# Mutations at the interface between a nanobody and a bacterial cysteine methyltransferase

The surface covered by the binder comprised a helix near the N-terminus of a bacterial cysteine methyltransferase and a neighbouring loop. The binder was a nanobody of 118 residues, numbered sequentially rather than by an antibody scheme. Every structure and effect reported here was computed, not measured.

Target sequence: MIARELILETVMRIPEGRVATYGQVARAAGLPGRARLVGKSLRGLGAESIVPWQRVLGAGGRISIPDAQTARLQRDLLQDEGVRFSGKRVLLAGQLWDEGLDD

Starting nanobody: EVQLVESGGGLVQPGGSLRLSCTASGMSFDDNMMGWYRQAPGNQRELAATIFTSGIPFYADSVKGRFTISRDKNTVYLQMNSLKPEDTAVYYCHLYEFGDGVPAGNYWGQGTQVTVSS

Predicted starting complex, target first:
Amino acid sequence: MIARELILETVMRIPEGRVATYGQVARAAGLPGRARLVGKSLRGLGAESIVPWQRVLGAGGRISIPDAQTARLQRDLLQDEGVRFSGKRVLLAGQLWDEGLDD
Amino acid sequence: EVQLVESGGGLVQPGGSLRLSCTASGMSFDDNMMGWYRQAPGNQRELAATIFTSGIPFYADSVKGRFTISRDKNTVYLQMNSLKPEDTAVYYCHLYEFGDGVPAGNYWGQGTQVTVSS
């Protein structure tokens, strides 16, 4: 419960047009090594969520959501924010959130 | 049926303070976020502050250090200090409810006018 709230608060801090990996969010939330919990915490949030779950990606900019409709929604929401893709992956260079990378 | 009962607001001089409150009832789930969005004339509605069930808060940059959100179960309070004319807006209580690990509801209050004017 509280770990999920820390993760959701952390995701809310990712600016529009920026993205973060699951591991990066885990570190920024004070939960290093808990990338799987980040994924679990973001599951099911959907198009009407006030939490910008779409900004969180797998390694290498992969859209890792197994549900095809939700994966398409993630892509569409990111494109609406001006986030650039190369094929199926988000280009992380120049678009990566700058928190959760520091010591 | 979910109900949000809002109170507070009004007219205040720059530098003044106001306190908003909102009580939610009829929720199906305990896990939620409650807070306020605000909308000034001609602008889009924007998040001002929200608070999770456990008491973890989130603030927009424009209000950090001046606004404090707190909650007692299903009643949330927004203490607004050092008010500026730029804070003039309709403030809407907002409830975002989670059920069984998924979103379960998204509810809005009627809105409360806050006016900061000399």

The target helix presented Arg4, Glu5, Leu8, Glu9, Met12 and Arg13, and the loop presented Gly44, Leu45 and Glu48 to Val51. Each candidate was compared with the incumbent, the best design up to that point. Mutations always refer to the nanobody.

## F52P, S54D, I56A and F58I

The original CDR2 residues lined the target helix: Phe52 against Glu5, Leu8 and Glu9, Ser54 hydrogen-bonded to Glu5, Ile56 against Ile2, Glu5, Leu6 and Glu9, and Phe58 against Glu9, Met12 and Arg13. Relative to the incumbent, these mutations made the predicted interaction far weaker. No reliable complex emerged, perhaps because so much packing surface disappeared together.

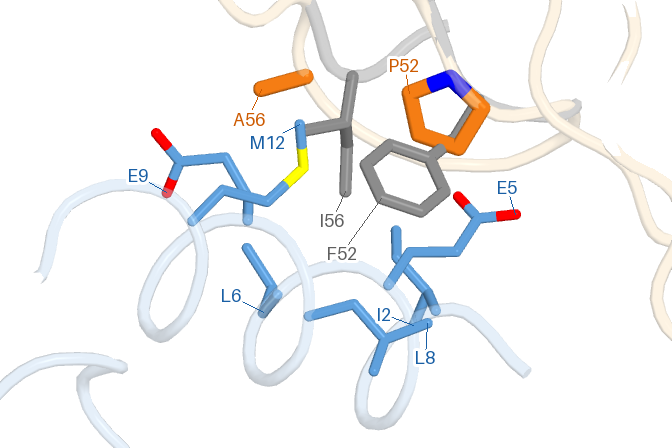
I56A and F52P overlaid on the incumbent's pose near target Glu5, Leu8 and Glu9, with old side chains gray, new ones orange and target residues blue. Dashes in these pictures mark polar contacts in a single prediction; the discussion ignores those that don't recur across predictions.

## F52K

Here Phe52 alone was replaced, where it rested on target Glu5, Leu8 and Glu9. The predicted effect on affinity was severely detrimental, and the nanobody's placement became uncertain. Despite the nearby glutamates, burying a charge beside Leu8 was probably costly.

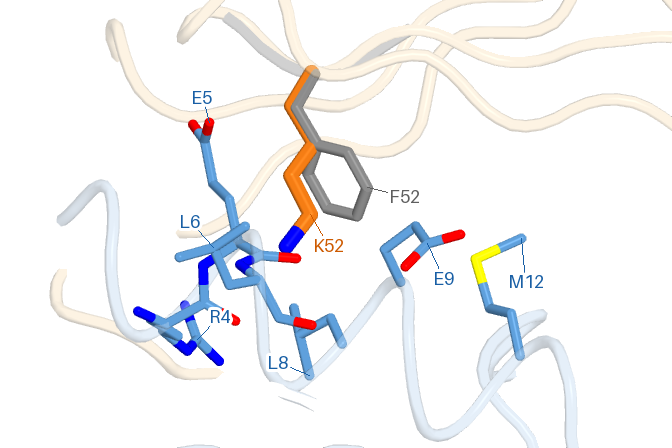
F52K overlaid on the incumbent's pose near target Glu5, Leu8 and Glu9.

## Y96E

Tyr96 of CDR3 lay against target Ser49 and Ile50. This candidate's predicted binding was stronger than the incumbent's, and it became the new incumbent. Glu96 hydrogen-bonded to Ser49 and the backbone of Ile50, while nanobody framework residue Tyr37 gained packing on Ile50. A carboxylate apparently suited the loop's hydrogen-bond donors better than a ring did.

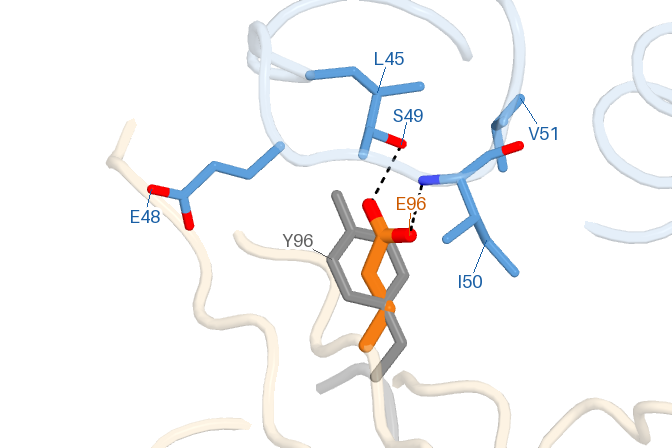
Y96E beside target Ser49 and Ile50.

## I56T

Ile56 of CDR2 covered target Ile2, Glu5, Leu6 and Glu9. All told, the I56T candidate was predicted to bind more weakly and was set aside. The smaller, polar threonine only grazed Glu5, suggesting that in this background nothing compensated for the lost packing.

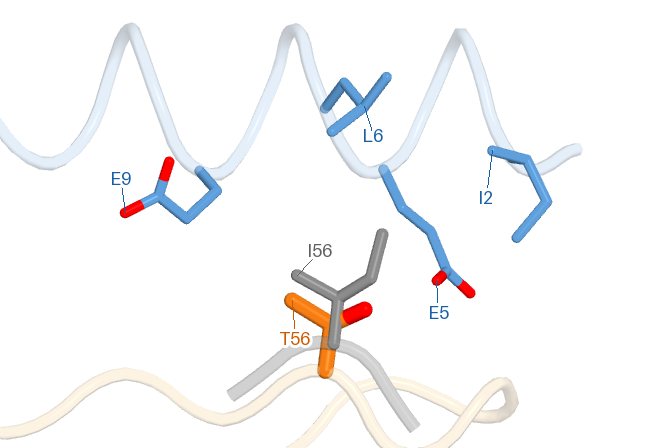
I56T near target Ile2, Glu5, Leu6 and Glu9.

## N106R

Asn106 of CDR3 leaned on target Glu48. Replacing it with arginine weakened the modelled interaction. Arg106 contacted Glu48 and Ser49 and hydrogen-bonded to the Glu48 backbone, but formed no salt bridge. Nanobody Phe58 meanwhile left Glu9, so the local gain may have cost fit along the helix.

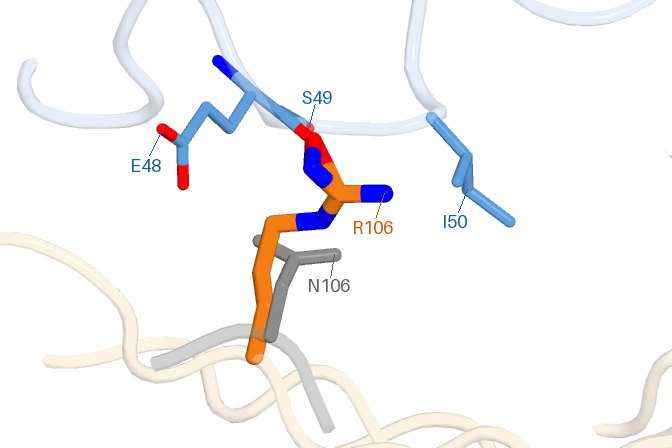
N106R beside target Glu48 and Ser49.

## D30G, D31I, I56T and V102S

In CDR1, Asp30 had no persistent contact, while Asp31 formed a salt bridge with target Arg4 but sat near the like-charged Glu5. Ile56 covered the helix, and Val102 of CDR3 brushed Gly44. Together, the mutations seemed to favor complex formation in the prediction, and all four entered the incumbent.

Ile31 packed on Arg4 and Glu5, and Thr56 hydrogen-bonded to Glu9; Gly30 and Ser102 added no contacts. Nanobody Ser54 shifted its side-chain hydrogen bond from Glu5 to Glu9, and Ala104 bonded backbone to backbone with target Gly44. Relief of charge repulsion plausibly helped, but no mutation could be credited individually, and I56T had been unfavorable alone.

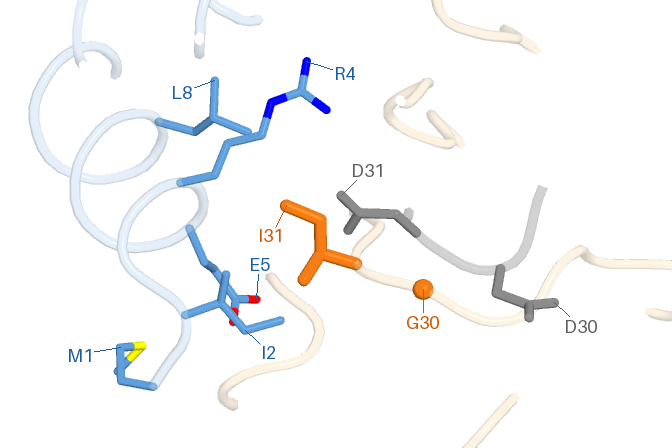
D31I and D30G near target Arg4 and Glu5.

## F52S, S54L, F98W and G99Y

Phe52 and Ser54 held the helix, Phe98 of CDR3 nestled against target Leu8, Leu45 and Val51, and the Gly99 backbone hydrogen-bonded to Arg4. Against the incumbent, these mutations made the computed interaction much weaker. No dependable pose remained; lost CDR2 contacts and crowding in CDR3 were both possible causes.

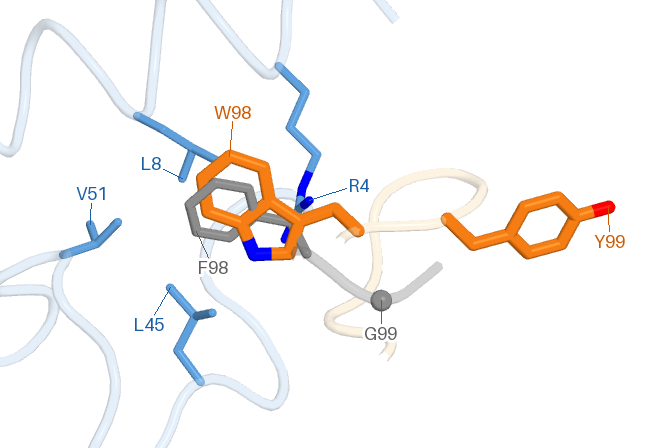
F98W and G99Y near target Arg4, Leu8, Leu45 and Val51.

## D100Y

Asp100 of CDR3 had no lasting contact with the target. No appreciable effect on affinity was expected from D100Y, and the incumbent stood. The tyrosine merely skimmed target Met1, presumably burying too little surface to matter.

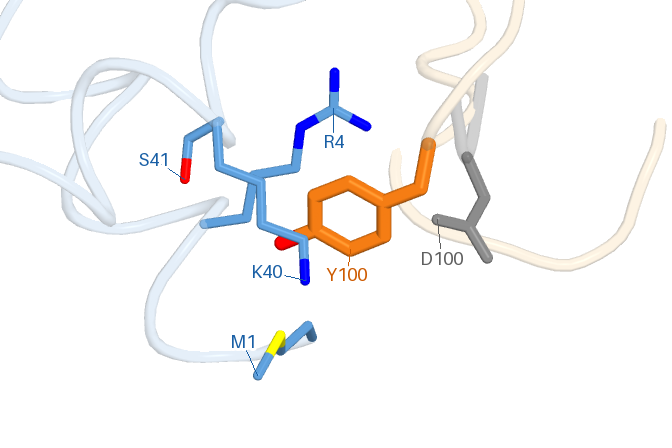
D100Y near target Met1 and Arg4.

## F52L, E96Y, G99R and S102T

Phe52 packed on the helix, Glu96 bonded to target Ser49 and Ile50, Gly99 bonded to Arg4, and Ser102 grazed Gly44. This candidate's modelled binding fell far below the incumbent's, without a trustworthy pose. Reversing the favorable Y96E mutation probably contributed, although the other changes could not be separated from it.

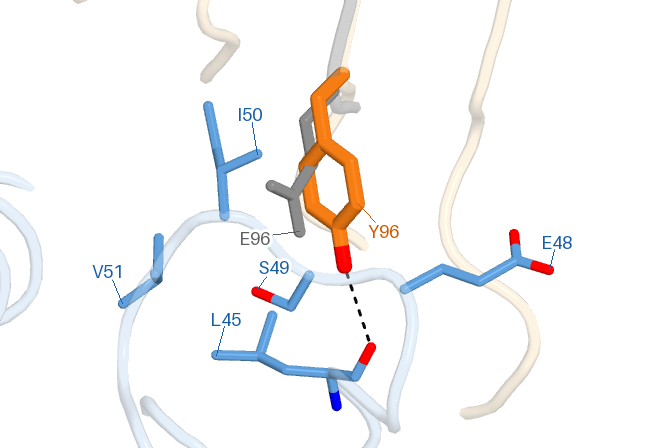
E96Y beside target Ser49 and Ile50.

## I31L, T50Y, F52Y and S102R

Ile31 touched target Arg4 and Glu5, nanobody Thr50 in CDR2 touched target Ile50, Phe52 spanned Glu5 to Met12, and Ser102 skimmed Gly44. Overall, this candidate was predicted to bind much more weakly. Leu31, Tyr50 and Arg102 kept their predecessors' partners, but Tyr52 retained only Glu9, and the backbones of nanobody Thr53 and Ser54 released Glu5. The added bulk may have displaced CDR2.

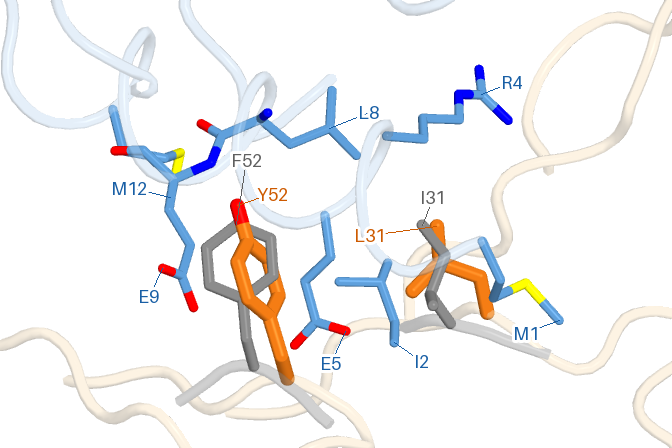
F52Y and I31L near target Arg4, Glu5, Leu8 and Glu9.

## P103Q

Pro103 of CDR3 made only glancing contact with target Gly44. Its mutation left the predicted interaction essentially alone and was not retained. Gln103 was equally marginal, consistent with a position at the interface's edge.

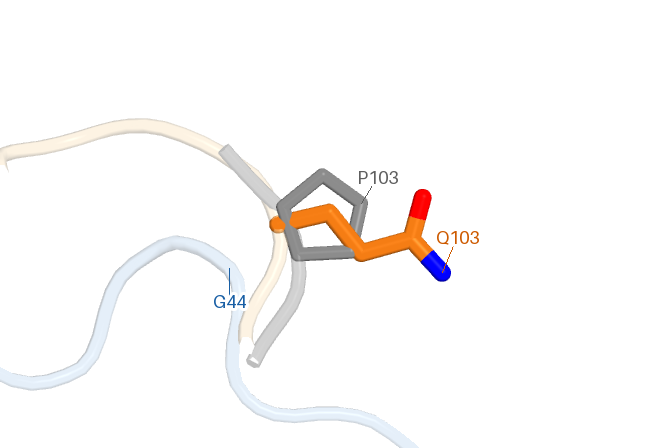
P103Q beside target Gly44.

## F52N, T56K, F58D and G99W

Phe52 and Phe58 covered the helix, Thr56 bonded to target Glu9, and Gly99 bonded to Arg4. In the prediction, these mutations seemed to disfavor complex formation strongly. With no credible pose to inspect, exchanging both rings for small polar groups was a plausible but unproven cause.

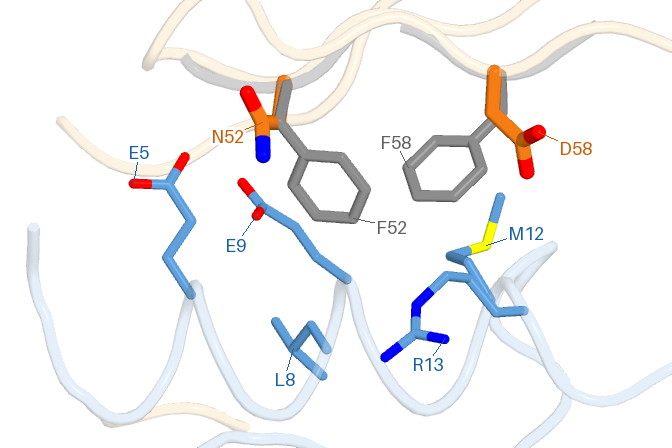
F52N and F58D overlaid on the incumbent's pose near target Leu8, Glu9, Met12 and Arg13.

## S102T

Ser102 of CDR3 lightly brushed target Gly44. Relative to the incumbent, S102T made the predicted interaction neither stronger nor weaker, so serine stayed. Threonine kept the same faint contact, its extra methyl group apparently finding no partner.

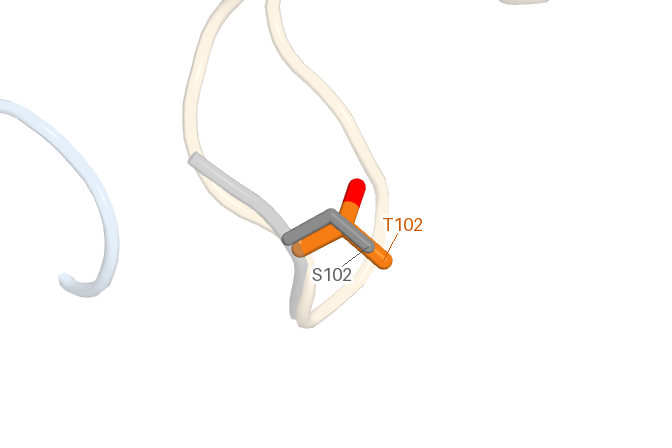
S102T, with no target residue close enough to be drawn.

## E96K

Glu96 hydrogen-bonded to target Ser49 and the Ile50 backbone. The expected effect of lysine on affinity was detrimental. Lys96 made no stable contact, and nanobody Tyr37 and His94 lost their packing on Ile50. Lysine cannot accept hydrogen bonds as glutamate does, which probably left the loop poorly anchored.

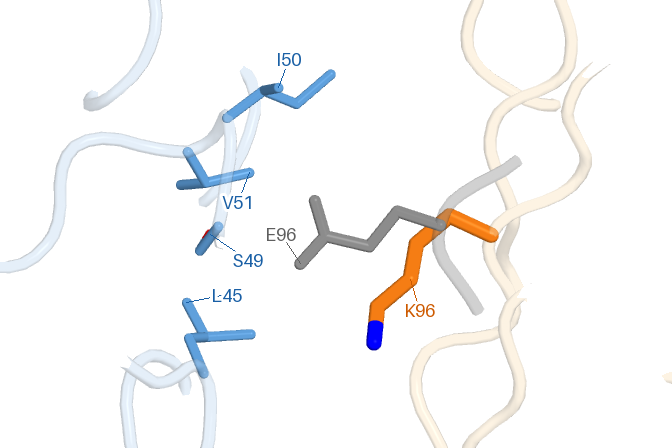
E96K near target Ser49 and Ile50.

## T53S, F98Y, D100N and N106D

The Thr53 backbone bonded to target Glu5, Phe98 packed on Leu8, Leu45 and Val51, Asp100 was free, and Asn106 touched Glu48. This candidate's computed binding was weaker than the incumbent's. Ser53 bonded to Glu5 through its side chain, Tyr98 kept the same partners, and Asn100 stayed free. Asp106 left Glu48, possibly through charge repulsion, though its contribution was not isolated.

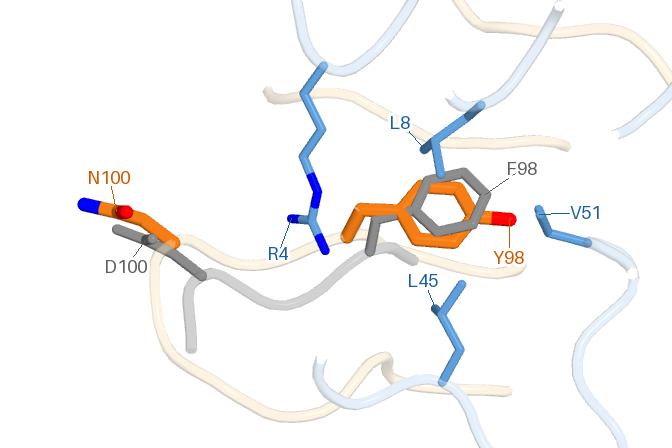
F98Y and D100N near target Arg4, Leu8, Leu45 and Val51.

## S54T, F58Y, D100E and S102D

Ser54 bonded to target Glu5 and Glu9, Phe58 lay on Glu9, Met12 and Arg13, and Asp100 and Ser102 were peripheral. On balance, this candidate was predicted to bind far more weakly. Thr54 kept only Glu9, while Tyr58 bonded to the Glu9 backbone and retained Met12 but lost Arg13. Glu100 and Asp102 scarcely reached the target. Nanobody Phe52 and Thr53 also released Glu5, suggesting that CDR2 had slipped.

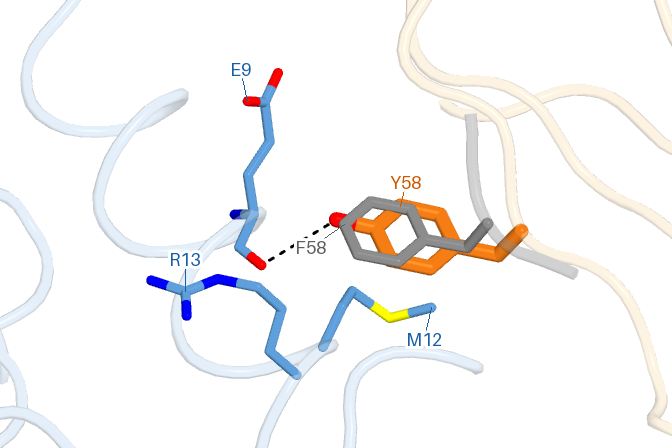
F58Y beside target Glu9, Met12 and Arg13.

## D100I

Asp100 of CDR3 still lacked a steady partner. Introducing isoleucine left the modelled interaction about the same, and the incumbent remained. Ile100 likewise found no partner, so neither charge nor hydrophobicity appeared important here.

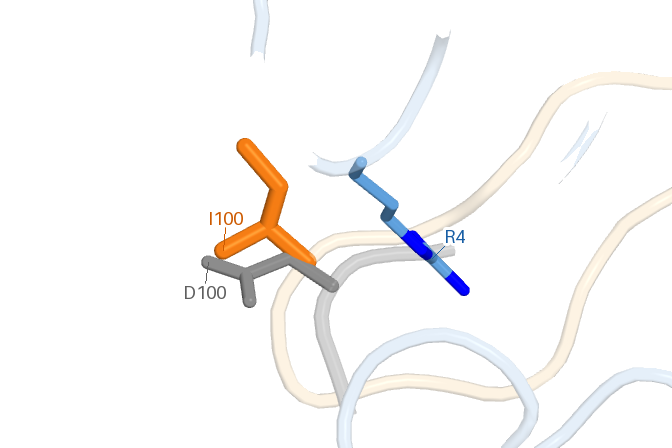
D100I near target Arg4.

## F52Q

Phe52 of CDR2 packed on target Glu5, Leu8, Glu9 and Met12. F52Q seemed to leave predicted complex formation unaffected and was not adopted. Gln52 lost Leu8 and Met12 but packed on Glu5 and hydrogen-bonded to its backbone and to Glu9, while neighbouring contacts rearranged. These bonds from an uncharged side chain may have offset the lost ring.

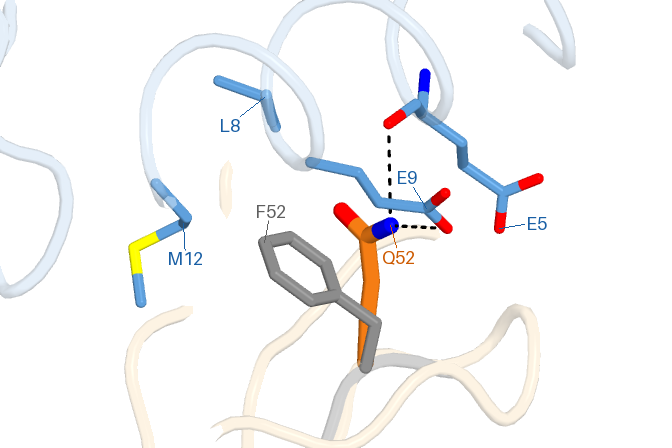
F52Q near target Glu5, Leu8, Glu9 and Met12.

## The resulting design and the target's preferences

The best design carried D30G, D31I, I56T, Y96E and V102S. It was predicted to bind far more strongly than the starting nanobody, with a confidently modelled interface.

Final nanobody: EVQLVESGGGLVQPGGSLRLSCTASGMSFGINMMGWYRQAPGNQRELAATIFTSGTPFYADSVKGRFTISRDKNTVYLQMNSLKPEDTAVYYCHLEEFGDGSPAGNYWGQGTQVTVSS

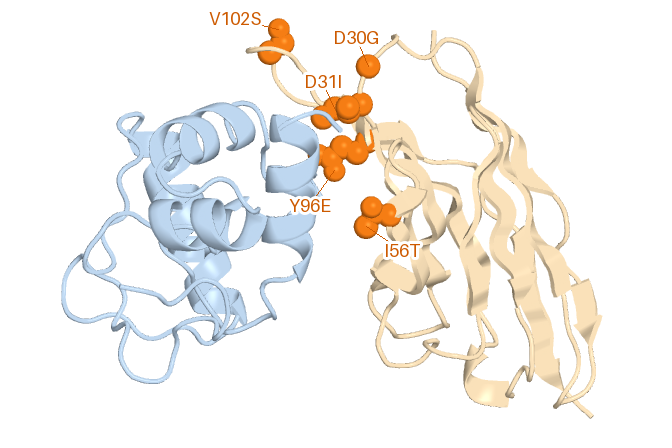
The whole final complex, with the target pale blue, the nanobody pale orange and side chains differing from the start as orange spheres.

Along the target helix, the predictions favored phenylalanine at nanobody positions 52 and 58, with glutamine an equivalent at 52. Small hydroxyl-bearing residues at 53, 54 and 56 engaged Glu5 and Glu9, and Ile31 covered Arg4 and Glu5. Ile31 and Thr56, however, were supported only as part of a combination.

At the target loop, the predictions favored a hydrogen-bond acceptor, glutamate, at nanobody position 96. Nanobody Met33, Tyr37, Thr50 and His94 surrounded target Ile50, Phe98 supplied hydrophobic packing between helix and loop, and the backbones of Gly99 and Ala104 bonded to Arg4 and Gly44. Positions 100, 102 and 103 tolerated the single mutations tried.

The predictions argued against positive charge at 52, 96 and 106, and against combinations that loosened CDR2's hold on Glu5 or placed bulky residues at 99.